# A nanobody interface on the helices of ribosome hibernation promoting factor

## The starting design

The starting design is a nanobody modelled against a helical face of ribosome hibernation promoting factor from Gammaproteobacteria. All structures and binding effects described here are computed rather than measured.

Target sequence: MRIDISGHQMDVTQALRDCVNDKLGKLSKHFEQHLDARVILSVDKLDQKAEATLHTPGKTLYADAIASDMYAAIDLLIDKLDRLVLKQKEKTKDHHRGDSAARSDSFG

Starting nanobody: EVQLVESGGGLVQTGGSLRLSCTASGSLSSFRAMGWYRQVPGTQYELVAGIGRQGSTEYEDSVKGRFTISRDNAKNTLYLQMNSLKPEDTGMYYCAGLRRGAPDLSWGQGTQVTVSS

The predicted pose of the binder on its target:
């Protein structure tokens, strides 16, 4: 997984880089293929914003989050990205067990 | 190994409401994210609603404003409140979750929702 982290109107400390790298690195385990991520951390007055663009095979995913603390914004960003993993998985298998009362089978 | 068990499906008329429940055999806190999927016969599984560990939600465009996903960690249960149901909402509904450290989703067995005209 390649992660590009940049700041907008702020310096990105090593602690922030480590936090992003750790949490996004754990996210990559849910993808079979190579994942490139671009993360932008920004400050506007009191708002701390974290946003990410994930490039996966065949798809680009985006999320952002705002909080009063950058670590909280990153946690919320990861929360949103985790939900996008659910979307990525929506078509994955021929899941036919427990077809309620064989409803589908009865049509065959 | 965590098992997910859905309940609350059934037959309902257009405009009606149903509440689906999904109970986990382990703690819901072990899931990074959870969601409800549905399958219309002959199609792929569709994510209808998802909820993250911090409570963030997302919905398929066709159900926004009508469906609400929620979870109660104390009761170890995920919910889907479905209002203003339409015939096109008919399908098998599955609870699923993404566990920490697992590459694949944990799936329930499904519960049938049928919306009559």
């Amino acid at each position: 997984m390649r992660i590009d982290i940049s700041g907008h109107q702020m310096d990105v400390t090593q602690a922030l880089r480590d936090c992003v790298n750790d949490k996004l690195g754990k996210l990559s385990k849910h993808f079979e293929q190579h994942l490139d991520a671009r993360v932008i951390l920004s400050v506007d007055k009191l708002d701390q914003k974290a946003e990410a663009t994930l490039h996966t095979p065949g798809k680009t995913l985006y999320a952002d989050a705002i909080a009063s603390d950058m670590y909280a914004a990153i946690d919320l960003l990861i929360d949103k990205l985790d939900r996008l993993v659910l979307k990525q998985k929506e078509k994955t298998k021929d899941h036919h067990r427990g077809d309620s009362a064989a409803r589908s089978d009865s049509f065959g | 190994e965590v098992q997910l068990v859905e309940s609350g499906g059934g037959l309902v008329q257009t405009g009606g409401s149903l509440r689906l429940s999904c109970t986990a055999s382990g703690s819901l806190s072990s899931f990074r994210a959870m969601g409800w999927y549905r399958q219309v016969p002959g199609t792929q599984y569709e994510l209808v609603a998802g909820i993250g560990r911090q409570g963030s939600t997302e919905y398929e465009d066709s159900v926004k404003g009508r469906f609400t996903i929620s979870r109660d960690n104390a009761k170890n249960t995920l919910y889907l409140q479905m209002n203003s149901l339409k015939p096109e909402d008919t399908g098998m509904y599955y609870c699923a979750g993404l566990r920490r450290g697992a590459p694949d989703l944990s799936w329930g067995q499904g519960t049938q929702v049928t919306v009559s005209s």

Numbering is sequential along each chain and follows no antibody scheme. The nanobody lies along one target helix, with its CDR2 loop at target Asp79 and Arg83, CDR1 at target Asp82 and Leu86, and framework residues around target Leu86, Lys87 and Glu90. CDR3 touches target Val85 and Lys89 and reaches His30 on a neighbouring helix.

## CDR2 along the main helix

The first variant changes glycine 50 to phenylalanine, and the predicted effect is positive. The glycine only grazes target Arg83 and Leu86, whereas the ring packs against both and against Asp82, probably filling an empty space. The nanobody shifts, bringing its Leu98 and Leu105 onto target Leu86, while its Glu58 loses a salt bridge to target Arg83. This variant becomes the current lead.

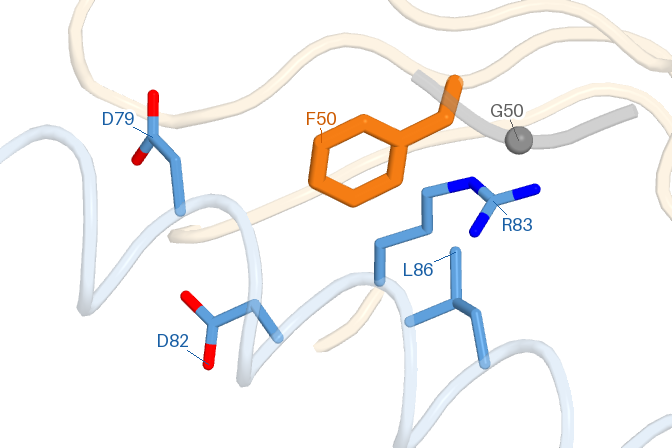
Glycine 50 to phenylalanine, with the old side chain in gray, the new one in orange, and target Asp79, Asp82, Arg83 and Leu86 in blue. Throughout, dashed lines are the polar contacts of just the one model drawn; the discussion ignores those that don't recur across predictions.

With glutamine 54 to tyrosine and glutamate 58 to tyrosine, the modelled interaction gets stronger. Tyr54 keeps the glutamine's contacts with target Asp75 and Asp79 and adds Ile78, a hydrophobic partner suited to a ring. Tyr58 rests on target Arg83 as the glutamate does. The pose adjusts, and the backbone at nanobody Gly55 and Ser56 gains hydrogen bonds to target Asp79. Both tyrosines are carried forward, though this variant cannot divide the credit.

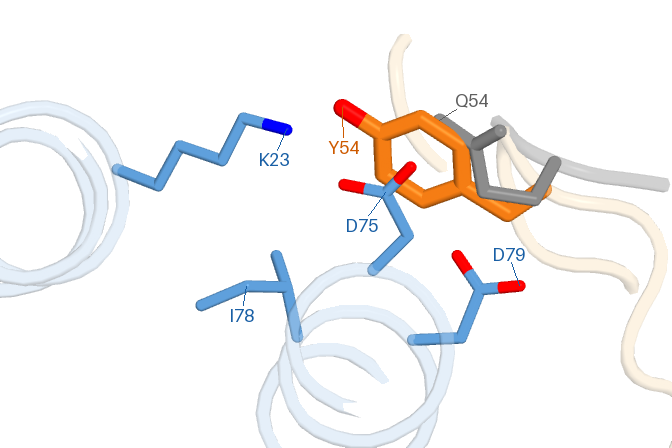
Glutamine 54 to tyrosine, beside target Lys23, Asp75, Ile78 and Asp79.

## CDR3 and CDR2 across the helical face

Alanine 102 to serine, paired with leucine 105 to aspartate, weakens the modelled interaction. Position 102 keeps its backbone hydrogen bond to target His30. Asp105 gains a salt bridge to target Lys93 but gives up the leucine's contact with Leu86, and nanobody Arg32 loses its packing against target Asp82. The new charge pair may not repay the lost packing.

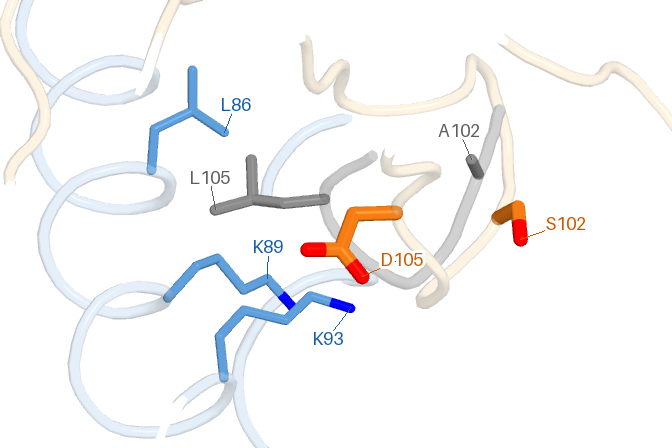
Leucine 105 to aspartate and alanine 102 to serine, with target Leu86, Lys89 and Lys93.

For phenylalanine 50 to glycine together with leucine 105 to proline, the predicted effect is negative. Pro105 retains the leucine's contacts with target Leu86 and Lys89. Gly50, however, makes no lasting contact where the ring spans target Asp79, Asp82, Arg83 and Leu86, and the pose moves. Given the earlier result at position 50 alone, losing the ring is the likelier cause.

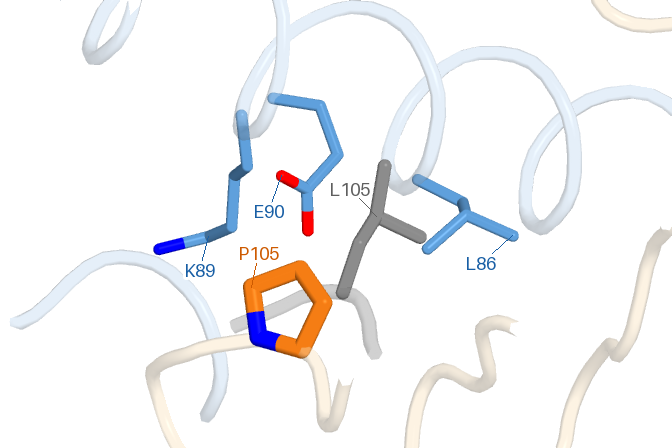
Leucine 105 to proline, near target Leu86, Lys89 and Glu90.

Changing glycine 52 to serine and glycine 55 to aspartate makes the modelled interaction much weaker. In the current lead, Gly52 brushes target Asp79 and Gly55 forms a backbone hydrogen bond to it. The variant cannot be placed reliably, so its contacts are unknown. Side chains may crowd this turn or restrict its backbone, and Asp55 could also repel target Asp79.

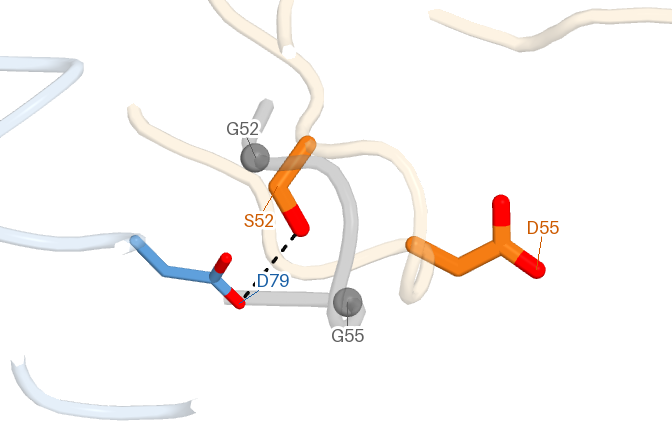
Glycine 52 to serine and glycine 55 to aspartate, with target Asp79.

Leucine 98 to proline, made alone, has a negative predicted effect. The leucine bridges two helices by touching target His30, Asp82, Val85 and Leu86. Proline keeps only His30 and Leu86, which suggests that its compact ring lacks the reach to cover this patch.

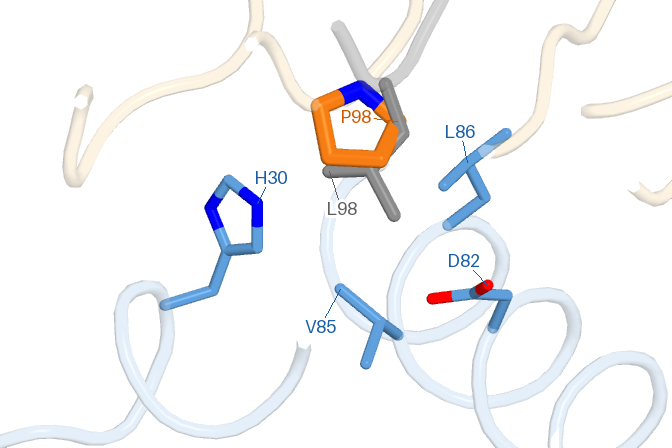
Leucine 98 to proline, among target His30, Asp82, Val85 and Leu86.

When tyrosine 54 to leucine accompanies leucine 98 to alanine, the predicted effect is strongly negative. No dependable pose emerges to explain it. Both substitutions shrink side chains that are well packed in the current lead, near target Ile78 and Val85 respectively, so two anchors may be loosened at once.

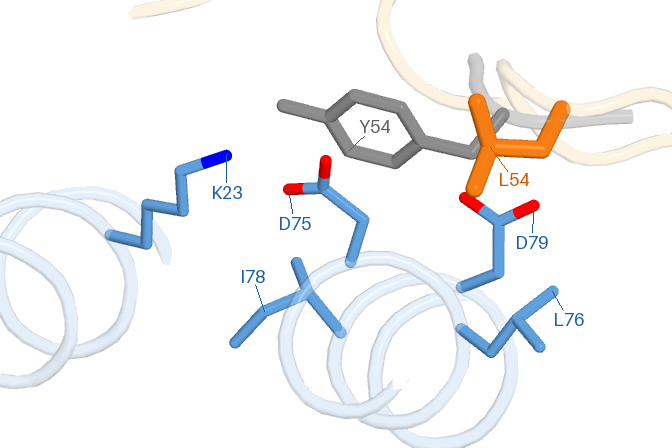
Tyrosine 54 to leucine, with target Lys23, Asp75, Leu76, Ile78 and Asp79.

## CDR1 and the centre of the interface

Alanine 33 to lysine leaves the modelled interaction far weaker. The alanine's methyl group sits against target Asp82. A lysine might in principle pair with that acid, but the variant has no reliable placement, and the long side chain probably lacks room.

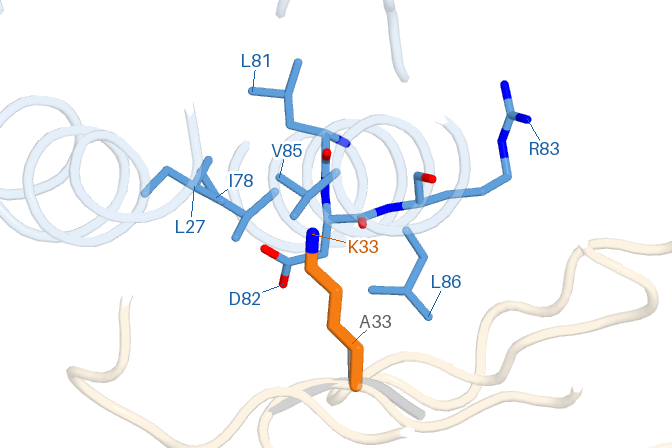
Alanine 33 to lysine, overlaid on the current lead's pose, with target residues including Leu27, Ile78, Asp82 and Leu86.

The combination of glycine 35 to tyrosine and glycine 52 to asparagine has a large negative predicted effect. The glycines lie just within reach of target Leu86 and Asp79 respectively, and the variant's position on the target is uncertain. Crowding or a disturbed fold is plausible at either site. A lightly touching glycine therefore need not mark a space that can be filled.

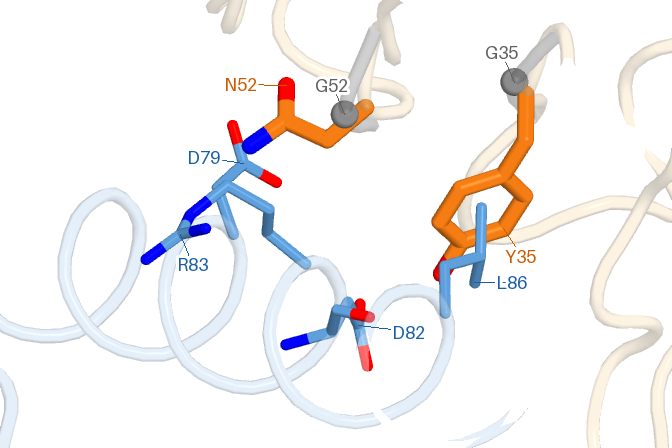
Glycine 35 to tyrosine and glycine 52 to asparagine, overlaid on the current lead's pose, with target Asp79, Asp82, Arg83 and Leu86.

## The loops at the edges of the site

Serine 56 to histidine, together with leucine 105 to proline, strengthens the modelled interaction. His56 preserves the serine's hydrogen bonding to target Asp79, and its ring also reaches target Leu76. Pro105 stays against target Leu86 and Lys89, while nanobody Pro103 gains a backbone hydrogen bond to that lysine, perhaps because the loop is stiffer. Nanobody Tyr37 moves its hydrogen bond from the backbone of target Leu86 to Glu90. Either substitution could be responsible, and both enter the current lead.

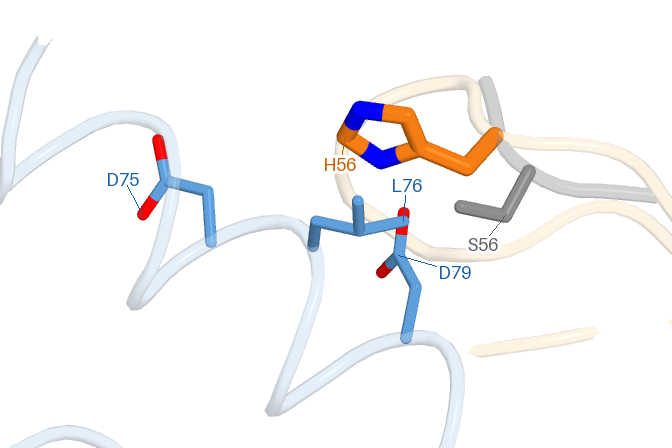
Serine 56 to histidine, beside target Asp75, Leu76 and Asp79.

With arginine 99 to glutamate and alanine 102 to tryptophan, the modelled interaction gets much weaker. In the current lead, Arg99 skims target His30 and Ala102 makes a backbone hydrogen bond to it. Neither replacement holds a consistent contact, the pose shifts, and nanobody Arg32 also loses its packing on target His30. The charge reversal, the added bulk or both may displace CDR3.

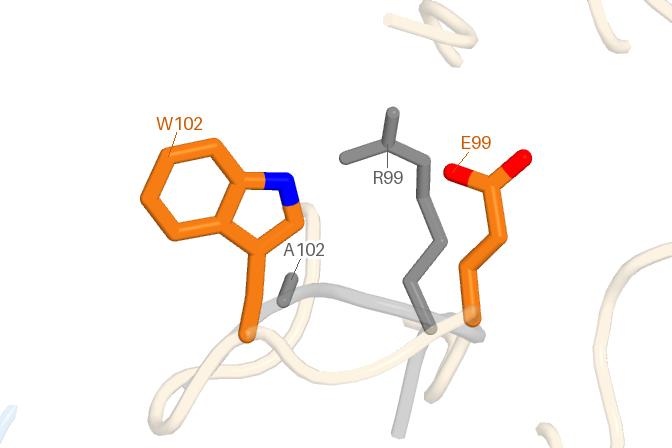
Alanine 102 to tryptophan and arginine 99 to glutamate, with no target residue near enough to be drawn.

Tyrosine 58 to aspartate, combined with proline 105 to leucine, has a roughly neutral predicted effect. Asp58 stays against target Arg83 and adds a salt bridge, and Leu105 touches the same target residues as the proline. Elsewhere, nanobody His56 loses a hydrogen bond to target Asp79 and some packing is rearranged, so gains and losses may cancel. The current lead is retained.

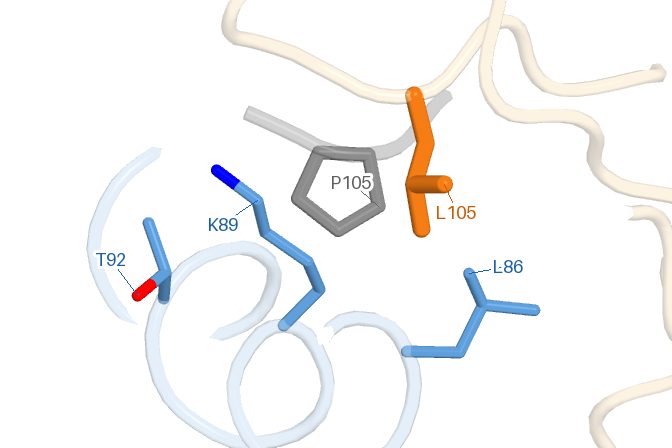
Proline 105 to leucine, near target Leu86, Lys89 and Thr92.

The single substitution of tyrosine 54 to alanine greatly weakens the modelled interaction. Alanine keeps the backbone hydrogen bond to target Asp79 and still touches Asp75, but the packing against Lys23, Ile78 and Asp79 disappears. This points to the broad aromatic side chain as a major contributor.

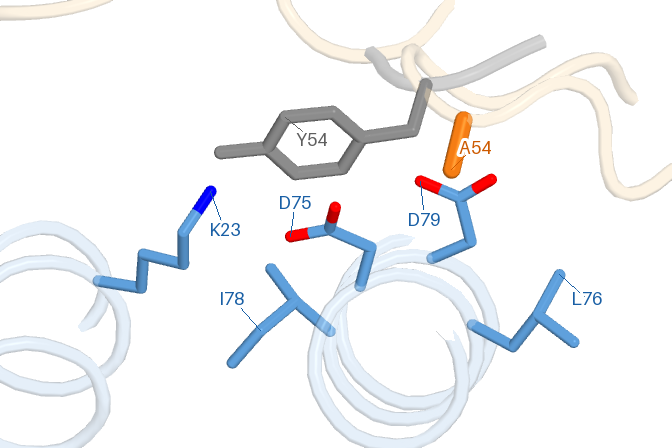
Tyrosine 54 to alanine, with target Lys23, Asp75, Leu76, Ile78 and Asp79.

## The inner face of CDR2 and the CDR3 prolines

For glycine 52 to threonine with proline 105 to leucine, the predicted effect is strongly negative. No trustworthy pose is available for comparing contacts. Leucine is tolerated at 105 in earlier variants, so suspicion falls on the branched threonine, placed where glycine passes close to target Asp79.

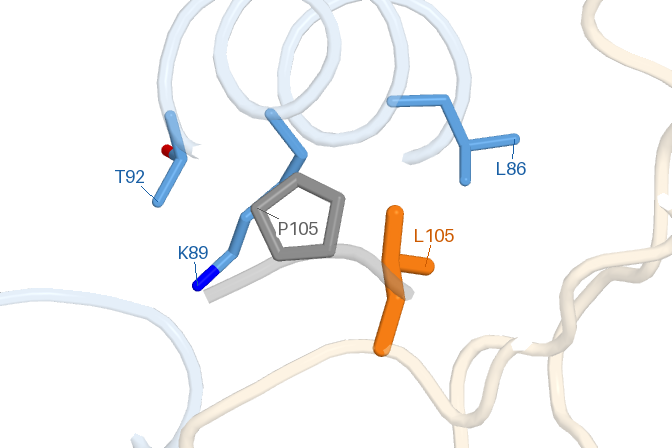
Proline 105 to leucine, shown with target Leu86, Lys89 and Thr92.

Changing phenylalanine 50 to leucine and proline 103 to alanine makes the modelled interaction far weaker. Leu50 reaches target Arg83 and Leu86 but misses Asp82, and nanobody Leu98 comes away from target Asp82 and Leu86. Ala103 keeps the backbone hydrogen bond to target Lys89. A less filled centre, a more flexible CDR3 or both could account for the drop.

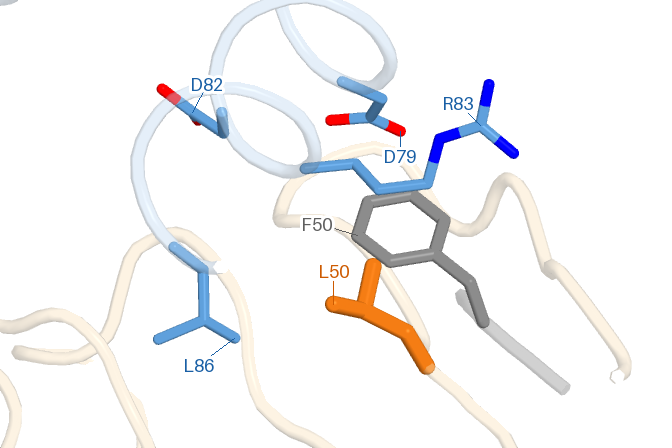
Phenylalanine 50 to leucine, with target Asp79, Asp82, Arg83 and Leu86.

Phenylalanine 50 to glutamate, paired with glycine 55 to asparagine, has a large negative predicted effect. Glu50 touches only target Arg83, leaving Asp82 and Leu86, and Asn55 lacks the glycine's backbone hydrogen bond to target Asp79. A carboxylate near target Asp82 is probably unfavourable, although its effect cannot be separated from that of the altered turn.

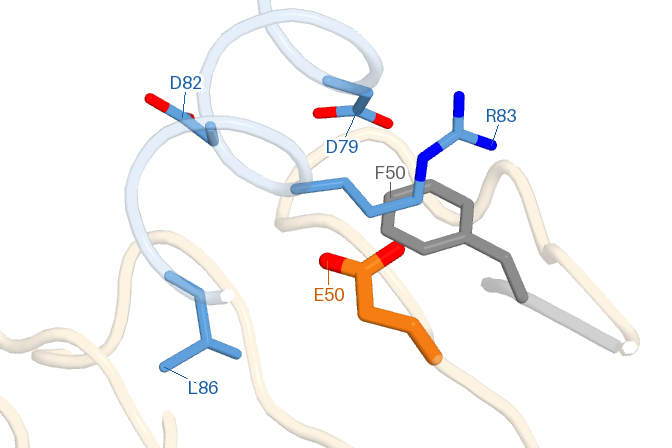
Phenylalanine 50 to glutamate, with target Asp79, Asp82, Arg83 and Leu86.

## The whole interface

The best design overall carries Phe50, Tyr54, His56, Tyr58 and Pro105. Its modelled interaction is much stronger than that of the starting design, and its interface is predicted with confidence.

Final nanobody: EVQLVESGGGLVQTGGSLRLSCTASGSLSSFRAMGWYRQVPGTQYELVAFIGRYGHTYYEDSVKGRFTISRDNAKNTLYLQMNSLKPEDTGMYYCAGLRRGAPDPSWGQGTQVTVSS

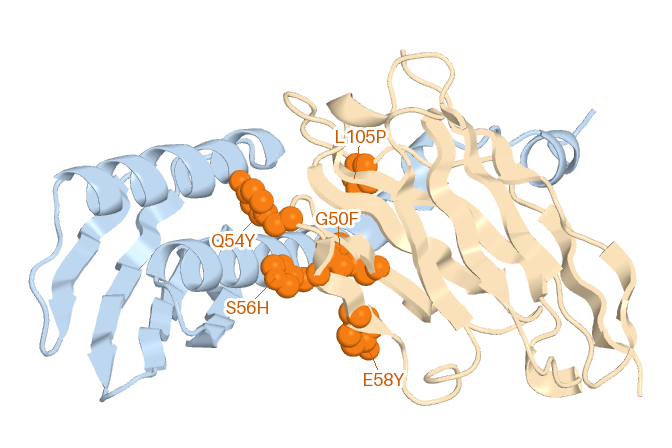
The final complex, with the target in pale blue, the nanobody in pale orange, and side chains that differ from the start as orange spheres.

Although this target face is highly charged, the predictions favour close packing over added salt bridges. The best-supported nanobody positions are 50, with an aromatic ring over target Asp82, Arg83 and Leu86; 54, with a tyrosine reaching target Ile78; and 98, with a leucine spanning target His30, Val85 and Leu86. Histidine at 56 and proline at 105 are favoured as a pair. Position 105 appears to accept leucine as well, and position 58 either tyrosine or aspartate.

The predictions also favour keeping Ala33 small and, on the evidence of paired substitutions, retaining Gly52, Gly55 and possibly Gly35, along with the backbone hydrogen bonds to target Asp79 and His30. They weigh against bulk at these close approaches, against trimming the main packing side chains, and against acidic replacements for the nonpolar residues that cover target Leu86.